Side-chain replacements in a nanobody directed at a host attachment protein

The target was the host attachment protein from Gammaproteobacteria: MSAAWVVVADTSRARIFSAEKPASSLVEIQTLAHPEARLHEGDLVSDTAGRDRSSGMRAHNVGHTNDAKQEEASRFASHVCETIECGRVNRHFKKLYVIAAPSFLGMLRKQQTSSVQRVIAGEVSKNLSSHNLNDIRKSLPEYL

The starting nanobody, numbered sequentially along its chain, was: EVQLVESGGGLVQAGGSLRLSCVASGIDVSEAILAWYRQPPGNERDWVATIYRRAAMYADSVKGRFTVSRDNAKNTLYLQMNSLEPEDTATYYCWDHKNEIWGQGTLVTVSS

Predicted complex (target, then binder):
Amino acid sequence: MSAAWVVVADTSRARIFSAEKPASSLVEIQTLAHPEARLHEGDLVSDTAGRDRSSGMRAHNVGHTNDAKQEEASRFASHVCETIECGRVNRHFKKLYVIAAPSFLGMLRKQQTSSVQRVIAGEVSKNLSSHNLNDIRKSLPEYL
Amino acid sequence: EVQLVESGGGLVQAGGSLRLSCVASGIDVSEAILAWYRQPPGNERDWVATIYRRAAMYADSVKGRFTVSRDNAKNTLYLQMNSLEPEDTATYYCWDHKNEIWGQGTLVTVSS
């Protein structure tokens, strides 16, 4: 059982790290990727499907695109939370730290179980998903 | 009442493959947090893999060789074991987190 897990996520991927002891450096143990987040903009925002609906007066295509992206992000947040719950159930960590930009952090919070919420020791409202291990470690308390 | 019944164990040569099954009753496999554990002869029970909806997680010793999956229509959990090694010899158990219930186990023996 590691002292902590650190989850660094955005809408397209999540990186999971462990710290064996409270003062340990981080070891990356898993990466999750969201396949739909990698789709070309044309695949998600094709205008062909929406034109027949609006037969001369269009509601708007931008709202349709935003709804699809939000649904994909919410589905990925659910997948991340399922992975965290697997780790918690298997007693892989004592404490959890979550690092994500404010909007995605909010999505994660909505889908966390009460059991996961009880082991969250800290949150960092930044997008560090593309940062190296040292930058991520510096964003966290010296003693996890 | 919750019951878990493992099957599919047996003797296999090193490098071979085997698929274990765990048939569940009294729980919904599609919503449950389920795991495989194994107990090598004379040793403690070790975690192998966990599945919960879309999430799957593996012990380092089996990553890339073992795959956990389920068939919701049959209410059954599977463990596909490839590239088996003598060190994989153990009794394999499925486990349900919510009810803290173990199956009776199925023996896998990998000969060199």

All structures and binding outcomes described here were computed predictions rather than measurements.

1. The first variant changed binder Tyr52 to Phe in CDR2 and Trp95 to Ala in CDR3. Tyr52 had rested against target Glu82 and Glu85, while Trp95 had grazed Val89. The predicted interaction lost strength against the starting design, which remained the incumbent. Phe52 kept both glutamate contacts and Ala95 made no steady contact, so the cost may have lain in losing the hydroxyl, the indole or both.

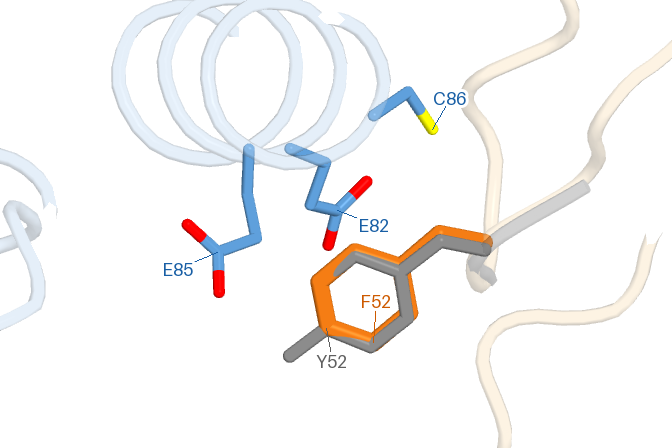
Tyr52 to Phe, with the old side chain gray, the new one orange, and target Glu82, Glu85 and Cys86 blue. Dashes in these pictures mark polar contacts in a single prediction; only those that persist from model to model count as bonds in the text.

2. Binder Thr50 was changed to Val and Tyr52 to Ser. Thr50, also in CDR2, had touched target Cys86 and hydrogen-bonded to Asn90, along the same helix as the glutamates beneath Tyr52. With these replacements, the complex was predicted to be far less stable. No reliable binding arrangement emerged, plausibly because a hydrogen bond and a broad aromatic surface were removed together.

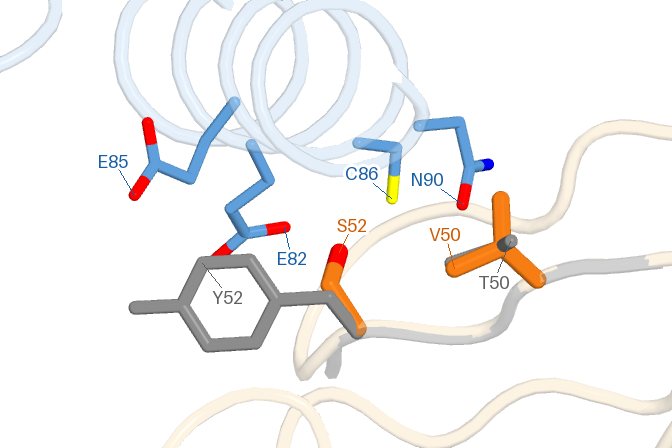
Thr50 to Val and Tyr52 to Ser, overlaid on the incumbent's pose, near target Glu82, Glu85 and Asn90.

3. The next variant changed binder Ile33 to Tyr in CDR1 and Arg54 to Leu in CDR2. Ile33 had contacted target Val89. Arg54 had hydrogen-bonded to target Ser78, leaned on His79, and held Glu82 through a salt bridge and a backbone hydrogen bond. Computed affinity fell sharply relative to the incumbent. The nanobody could not be placed with confidence, perhaps because leucine offered neither arginine's charge nor its side-chain hydrogen bonds.

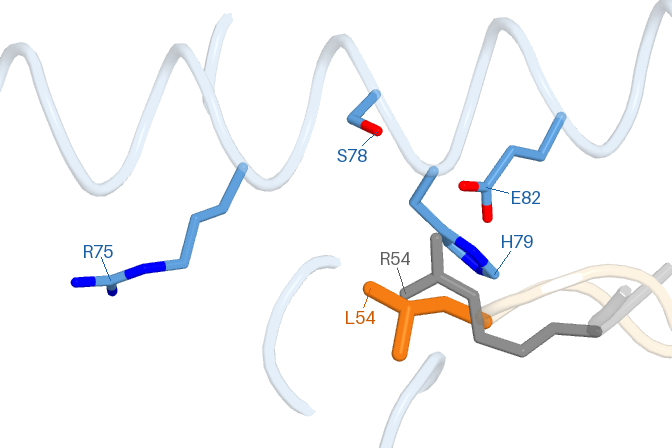
Arg54 to Leu beside target Ser78, His79 and Glu82.

4. Changing binder Tyr52 to Asp and Arg54 to Gly altered two residues that had converged on target Glu82. Binding was expected to be much weaker than the incumbent's. The new contacts were uncertain, but adding a carboxylate near two glutamates while deleting a salt bridge probably turned attraction into repulsion.

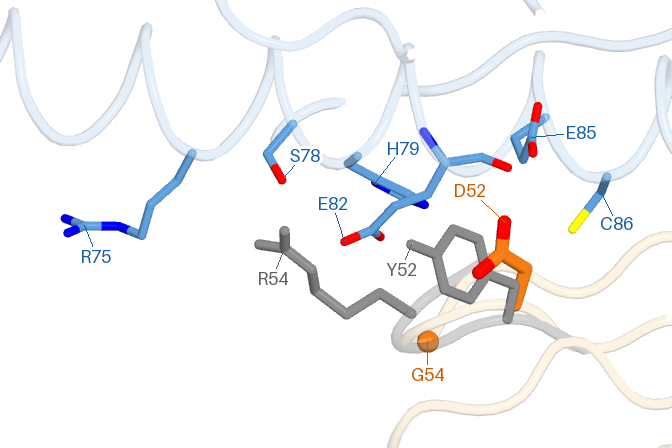
Tyr52 to Asp and Arg54 to Gly, overlaid on the incumbent's pose, near target Ser78, Glu82 and Glu85.

5. Binder Ile33 was changed to Met and Met57 to Ser. Ile33 had met target Val89, and Met57, in CDR2, had lain against Trp5 on a target strand. The modelled interaction lost much of the incumbent's strength. No dependable pose was found. Serine was probably too small and polar to cover Trp5, although the flexible methionine at 33 may also have contributed.

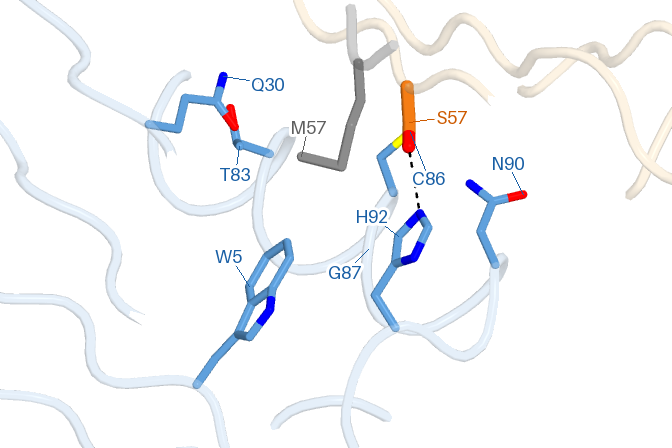
Met57 to Ser near target Trp5, Thr83 and Cys86.

6. This variant changed binder Thr50 to Ile and Ala55 to Gly. Thr50 had bonded to target Asn90, and Ala55 of CDR2 had nestled against Glu82 and Thr83. Given both changes, the computed complex was much less stable, and its geometry was unresolved. Isoleucine lacked the bonding hydroxyl, while glycine removed a packing methyl group and may have loosened the loop.

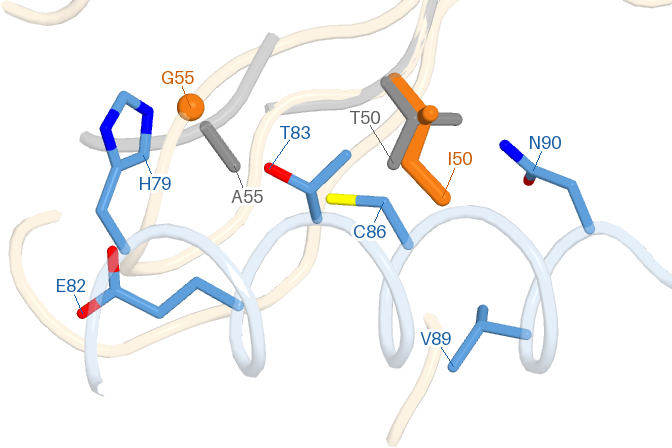
Thr50 to Ile and Ala55 to Gly, overlaid on the incumbent's pose, near target Glu82, Thr83 and Asn90.

7. Binder Thr50 was changed to Asn and its neighbour Ile51 to Leu. The threonine had engaged target Cys86 and Asn90, whereas the isoleucine had only brushed Cys86. Predicted affinity dropped far below the incumbent's. No trustworthy contacts could be assigned. Polarity alone may not have sufficed at position 50, or the altered branching at 51 may have disturbed CDR2.

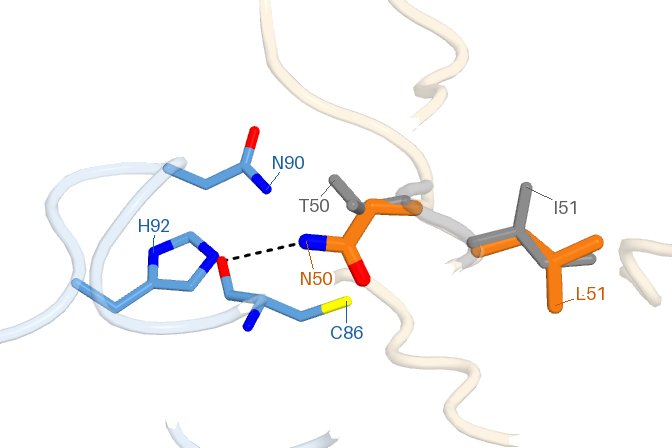
Thr50 to Asn and Ile51 to Leu near target Cys86, Asn90 and His92.

8. Changing binder Ile33 to Leu and Thr50 to Val altered the partners of target Val89 and of Cys86 and Asn90, respectively. Binding was expected to be weaker than the incumbent's. Both new residues preserved those packing contacts, but the hydrogen bond to Asn90 disappeared. Because valine closely matches threonine in shape, the missing hydroxyl was a likely cause, though Leu33 could not be excluded.

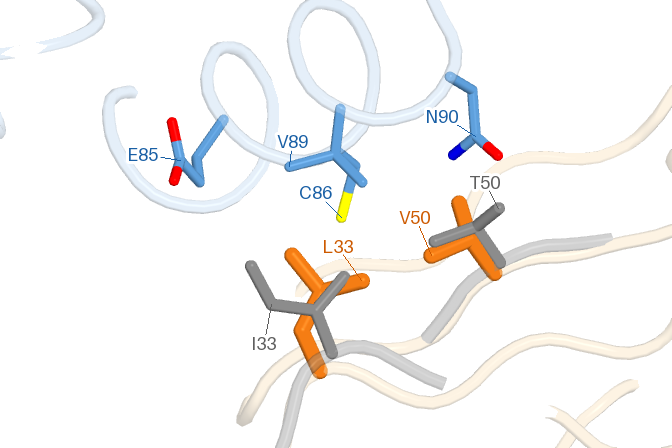
Thr50 to Val and Ile33 to Leu beside target Cys86, Val89 and Asn90.

9. Binder Ile33, which had rested on target Val89, was changed to Phe, and Ile51, marginally touching target Cys86, to Thr. The predicted interaction lost strength against the incumbent. Phe33 spread across target Glu85, Cys86 and Val89, while Thr51 had no persistent contact. The broader packing did not explain the decline; crowding by the ring or poorer support for CDR2 were possibilities.

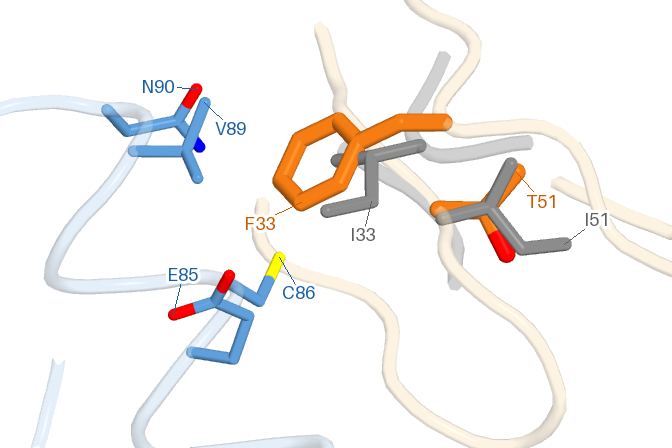
Ile33 to Phe and Ile51 to Thr near target Glu85, Cys86 and Val89.

10. The next replacements were binder Tyr52 to Asn and, in CDR3, His97 to Phe. Tyr52 had covered target Glu82 and Glu85, and His97 had touched Val89. With this pair, the complex was predicted to be far less stable. The binding mode became uncertain. Asparagine probably could not reproduce the tyrosine's flat surface, and phenylalanine may have fitted poorly beside Val89.

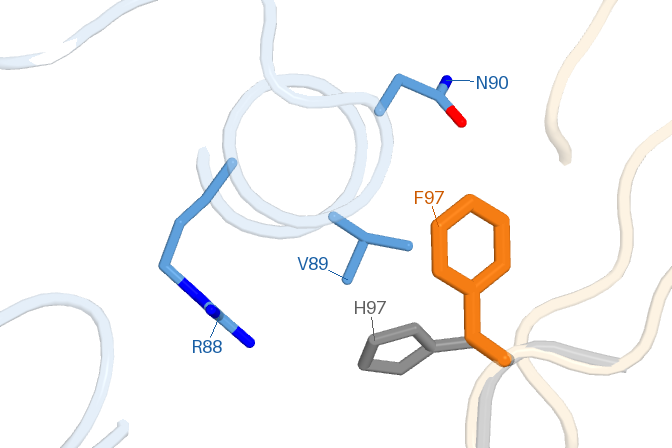
His97 to Phe, overlaid on the incumbent's pose, near target Arg88, Val89 and Asn90.

11. Binder Arg53 was changed to Lys and Arg54 to Tyr. Both had contacted target Glu82, with Arg54 also reaching Ser78 and His79. Modelled affinity fell relative to the incumbent. Lys53 still touched Glu82, and binder Met57 gained a contact with target Gly87, but Tyr54 retained only the backbone hydrogen bond to Glu82. Losing the salt bridge and the other side-chain contacts of Arg54 seemed the likeliest explanation.

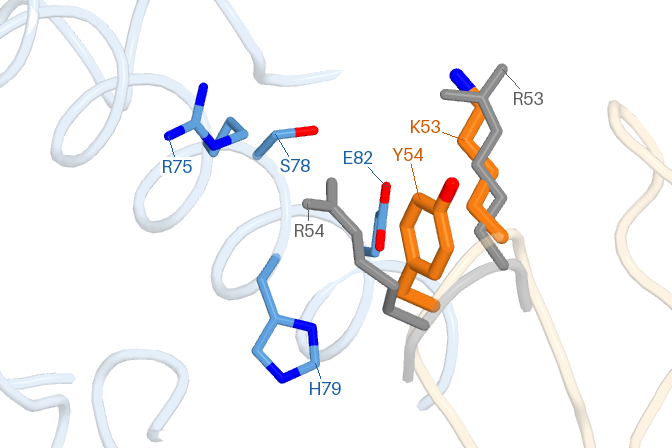
Arg54 to Tyr and Arg53 to Lys beside target Ser78, His79 and Glu82.

12. This variant changed binder Thr50 to Leu and Ala55 to Ser. The former had adjoined target Cys86 and Asn90, the latter Glu82 and Thr83. Expected binding was much weaker than the incumbent's, and no convincing pose remained. As with every replacement tried at 50, the loss of threonine's small, hydrogen-bonding side chain was a plausible cause, although Ser55 may also have buried a hydroxyl unfavourably.

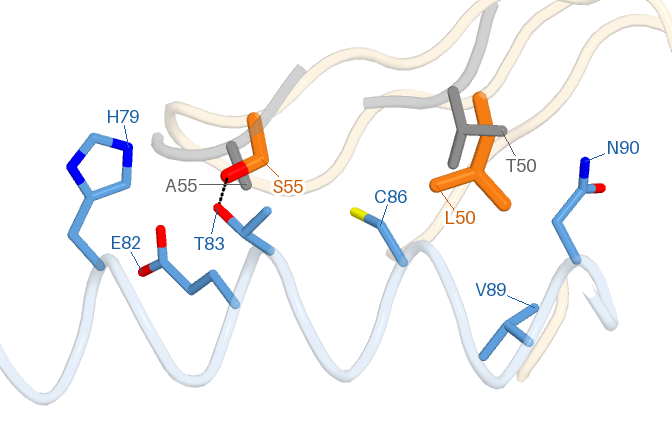
Ala55 to Ser and Thr50 to Leu near target Glu82, Thr83, Cys86 and Asn90.

13. Binder Ala56 was changed to Thr and Met57 to Leu, both in CDR2. Ala56 had skimmed target Gln30, and Met57 had contacted Trp5. The predicted interaction gained strength, and this variant became the incumbent. Thr56 remained peripheral, whereas Leu57 touched both Trp5 and Cys86 of the target. Binder Arg54 also came near the like-charged target Arg75. A snugger hydrophobic fit by leucine may have driven the gain, but its effect was not separated from that of Thr56.

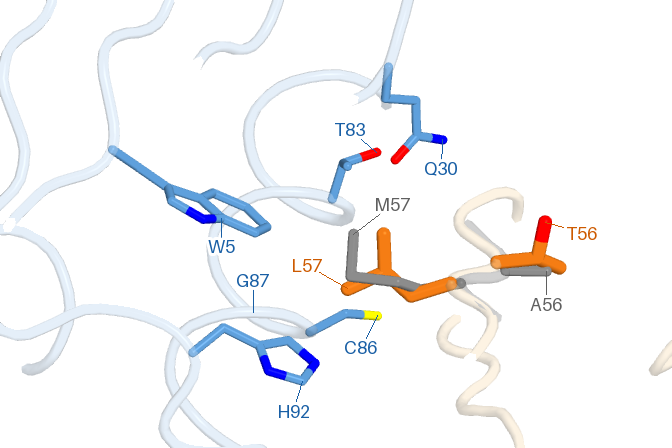
Met57 to Leu and Ala56 to Thr near target Trp5, Gln30 and Cys86.

14. On that background, binder Ile33 was changed to Val and His97 to Ala. Both had contacted target Val89, with Ile33 by then also touching Glu85. The resulting complex was predicted to be more stable, and both replacements were carried forward. The smaller residues still reached Val89, while in the binder's framework Tyr37 gained a hydrogen bond to target Asn90 and Trp47 lost one. Reduced bulk may have let the target helix settle more comfortably against the nanobody.

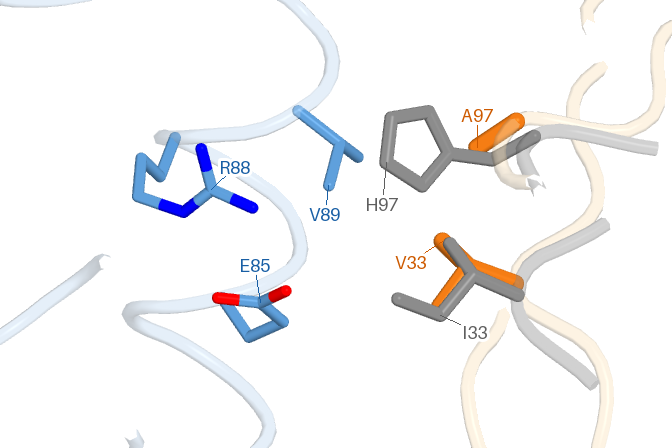
Ile33 to Val and His97 to Ala near target Glu85, Arg88 and Val89.

15. Binder Tyr52 was changed to Trp and Leu57 to Tyr. In the new incumbent, Tyr52 had lain on target Glu82 and Glu85, and Leu57 on Thr83 and Cys86. Computed affinity fell steeply. The nanobody had no well-defined placement, suggesting that one or both of the larger side chains could not be accommodated against the helix.

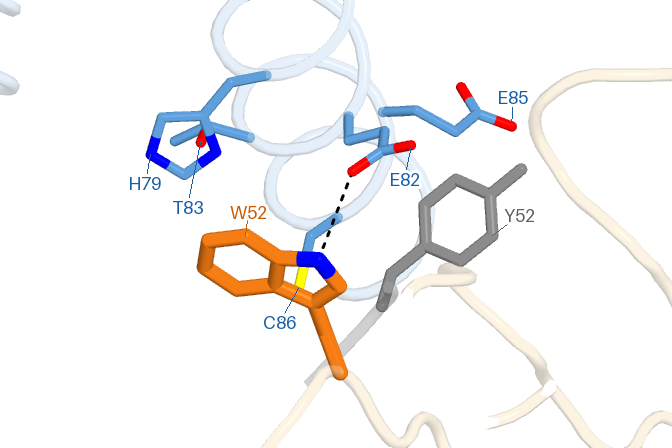
Tyr52 to Trp beside target Glu82, Glu85 and Cys86.

16. Binder Ile51 was changed to Ala and Arg54 to Phe. Ile51 had grazed target Cys86, while Arg54 had engaged Ser78, His79, Glu82 and the backbone of Arg75. Binding was expected to be far weaker than the incumbent's. Contacts could not be reliably assigned, but phenylalanine presumably forfeited the arginine's polar network, and alanine may have left CDR2 less well supported.

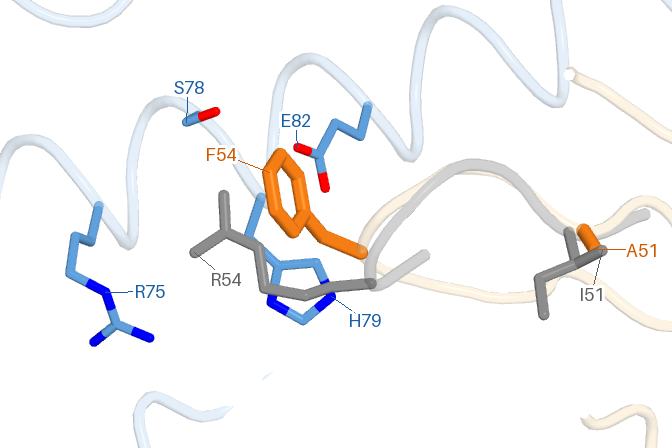
Arg54 to Phe and Ile51 to Ala, overlaid on the incumbent's pose, near target Arg75, Ser78, His79 and Glu82.

The best design was variant 14, which carried Ile33 to Val, Ala56 to Thr, Met57 to Leu and His97 to Ala. It had a confidently modelled interface and was predicted to bind far better than the starting nanobody. Its sequence was: EVQLVESGGGLVQAGGSLRLSCVASGIDVSEAVLAWYRQPPGNERDWVATIYRRATLYADSVKGRFTVSRDNAKNTLYLQMNSLEPEDTATYYCWDAKNEIWGQGTLVTVSS

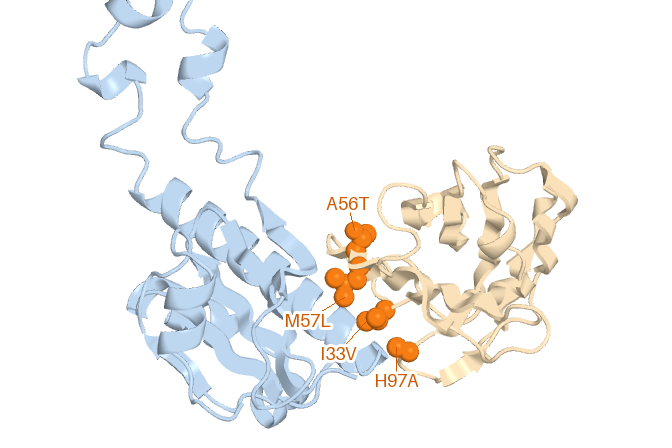
The final complex, with the target pale blue, the binder pale orange and the side chains that differ from the start as orange spheres.

Overall, the predictions favoured a binder that laid CDR2 along the target's helical surface from Arg75 to Asn90. On the binder, this meant arginine at 54 to pair with target Glu82 and bond to Ser78, tyrosine at 52 to cover Glu82 and Glu85, and threonine at 50 to bond to Asn90. Binder Arg53 and the small Ala55 completed the packing around target Glu82. From the framework, Tyr37 bonded to target Asn90, Trp47 rested on Asn90 and His92, and Lys63 bonded to the backbone of Ile29, although none of these three binder positions was varied.

Around this core, the predictions favoured compact aliphatic side chains: leucine at 57, accompanied by Thr56, against target Thr83 and Cys86, and valine at 33 with alanine at 97 against target Val89. They disfavoured variants that removed the charge at 54, replaced Thr50, Ile51, Tyr52 or Ala55, put serine at 57, or introduced large aromatic rings at 33, 57 or 97. Because every variant carried two replacements, these preferences for individual positions remained inferences.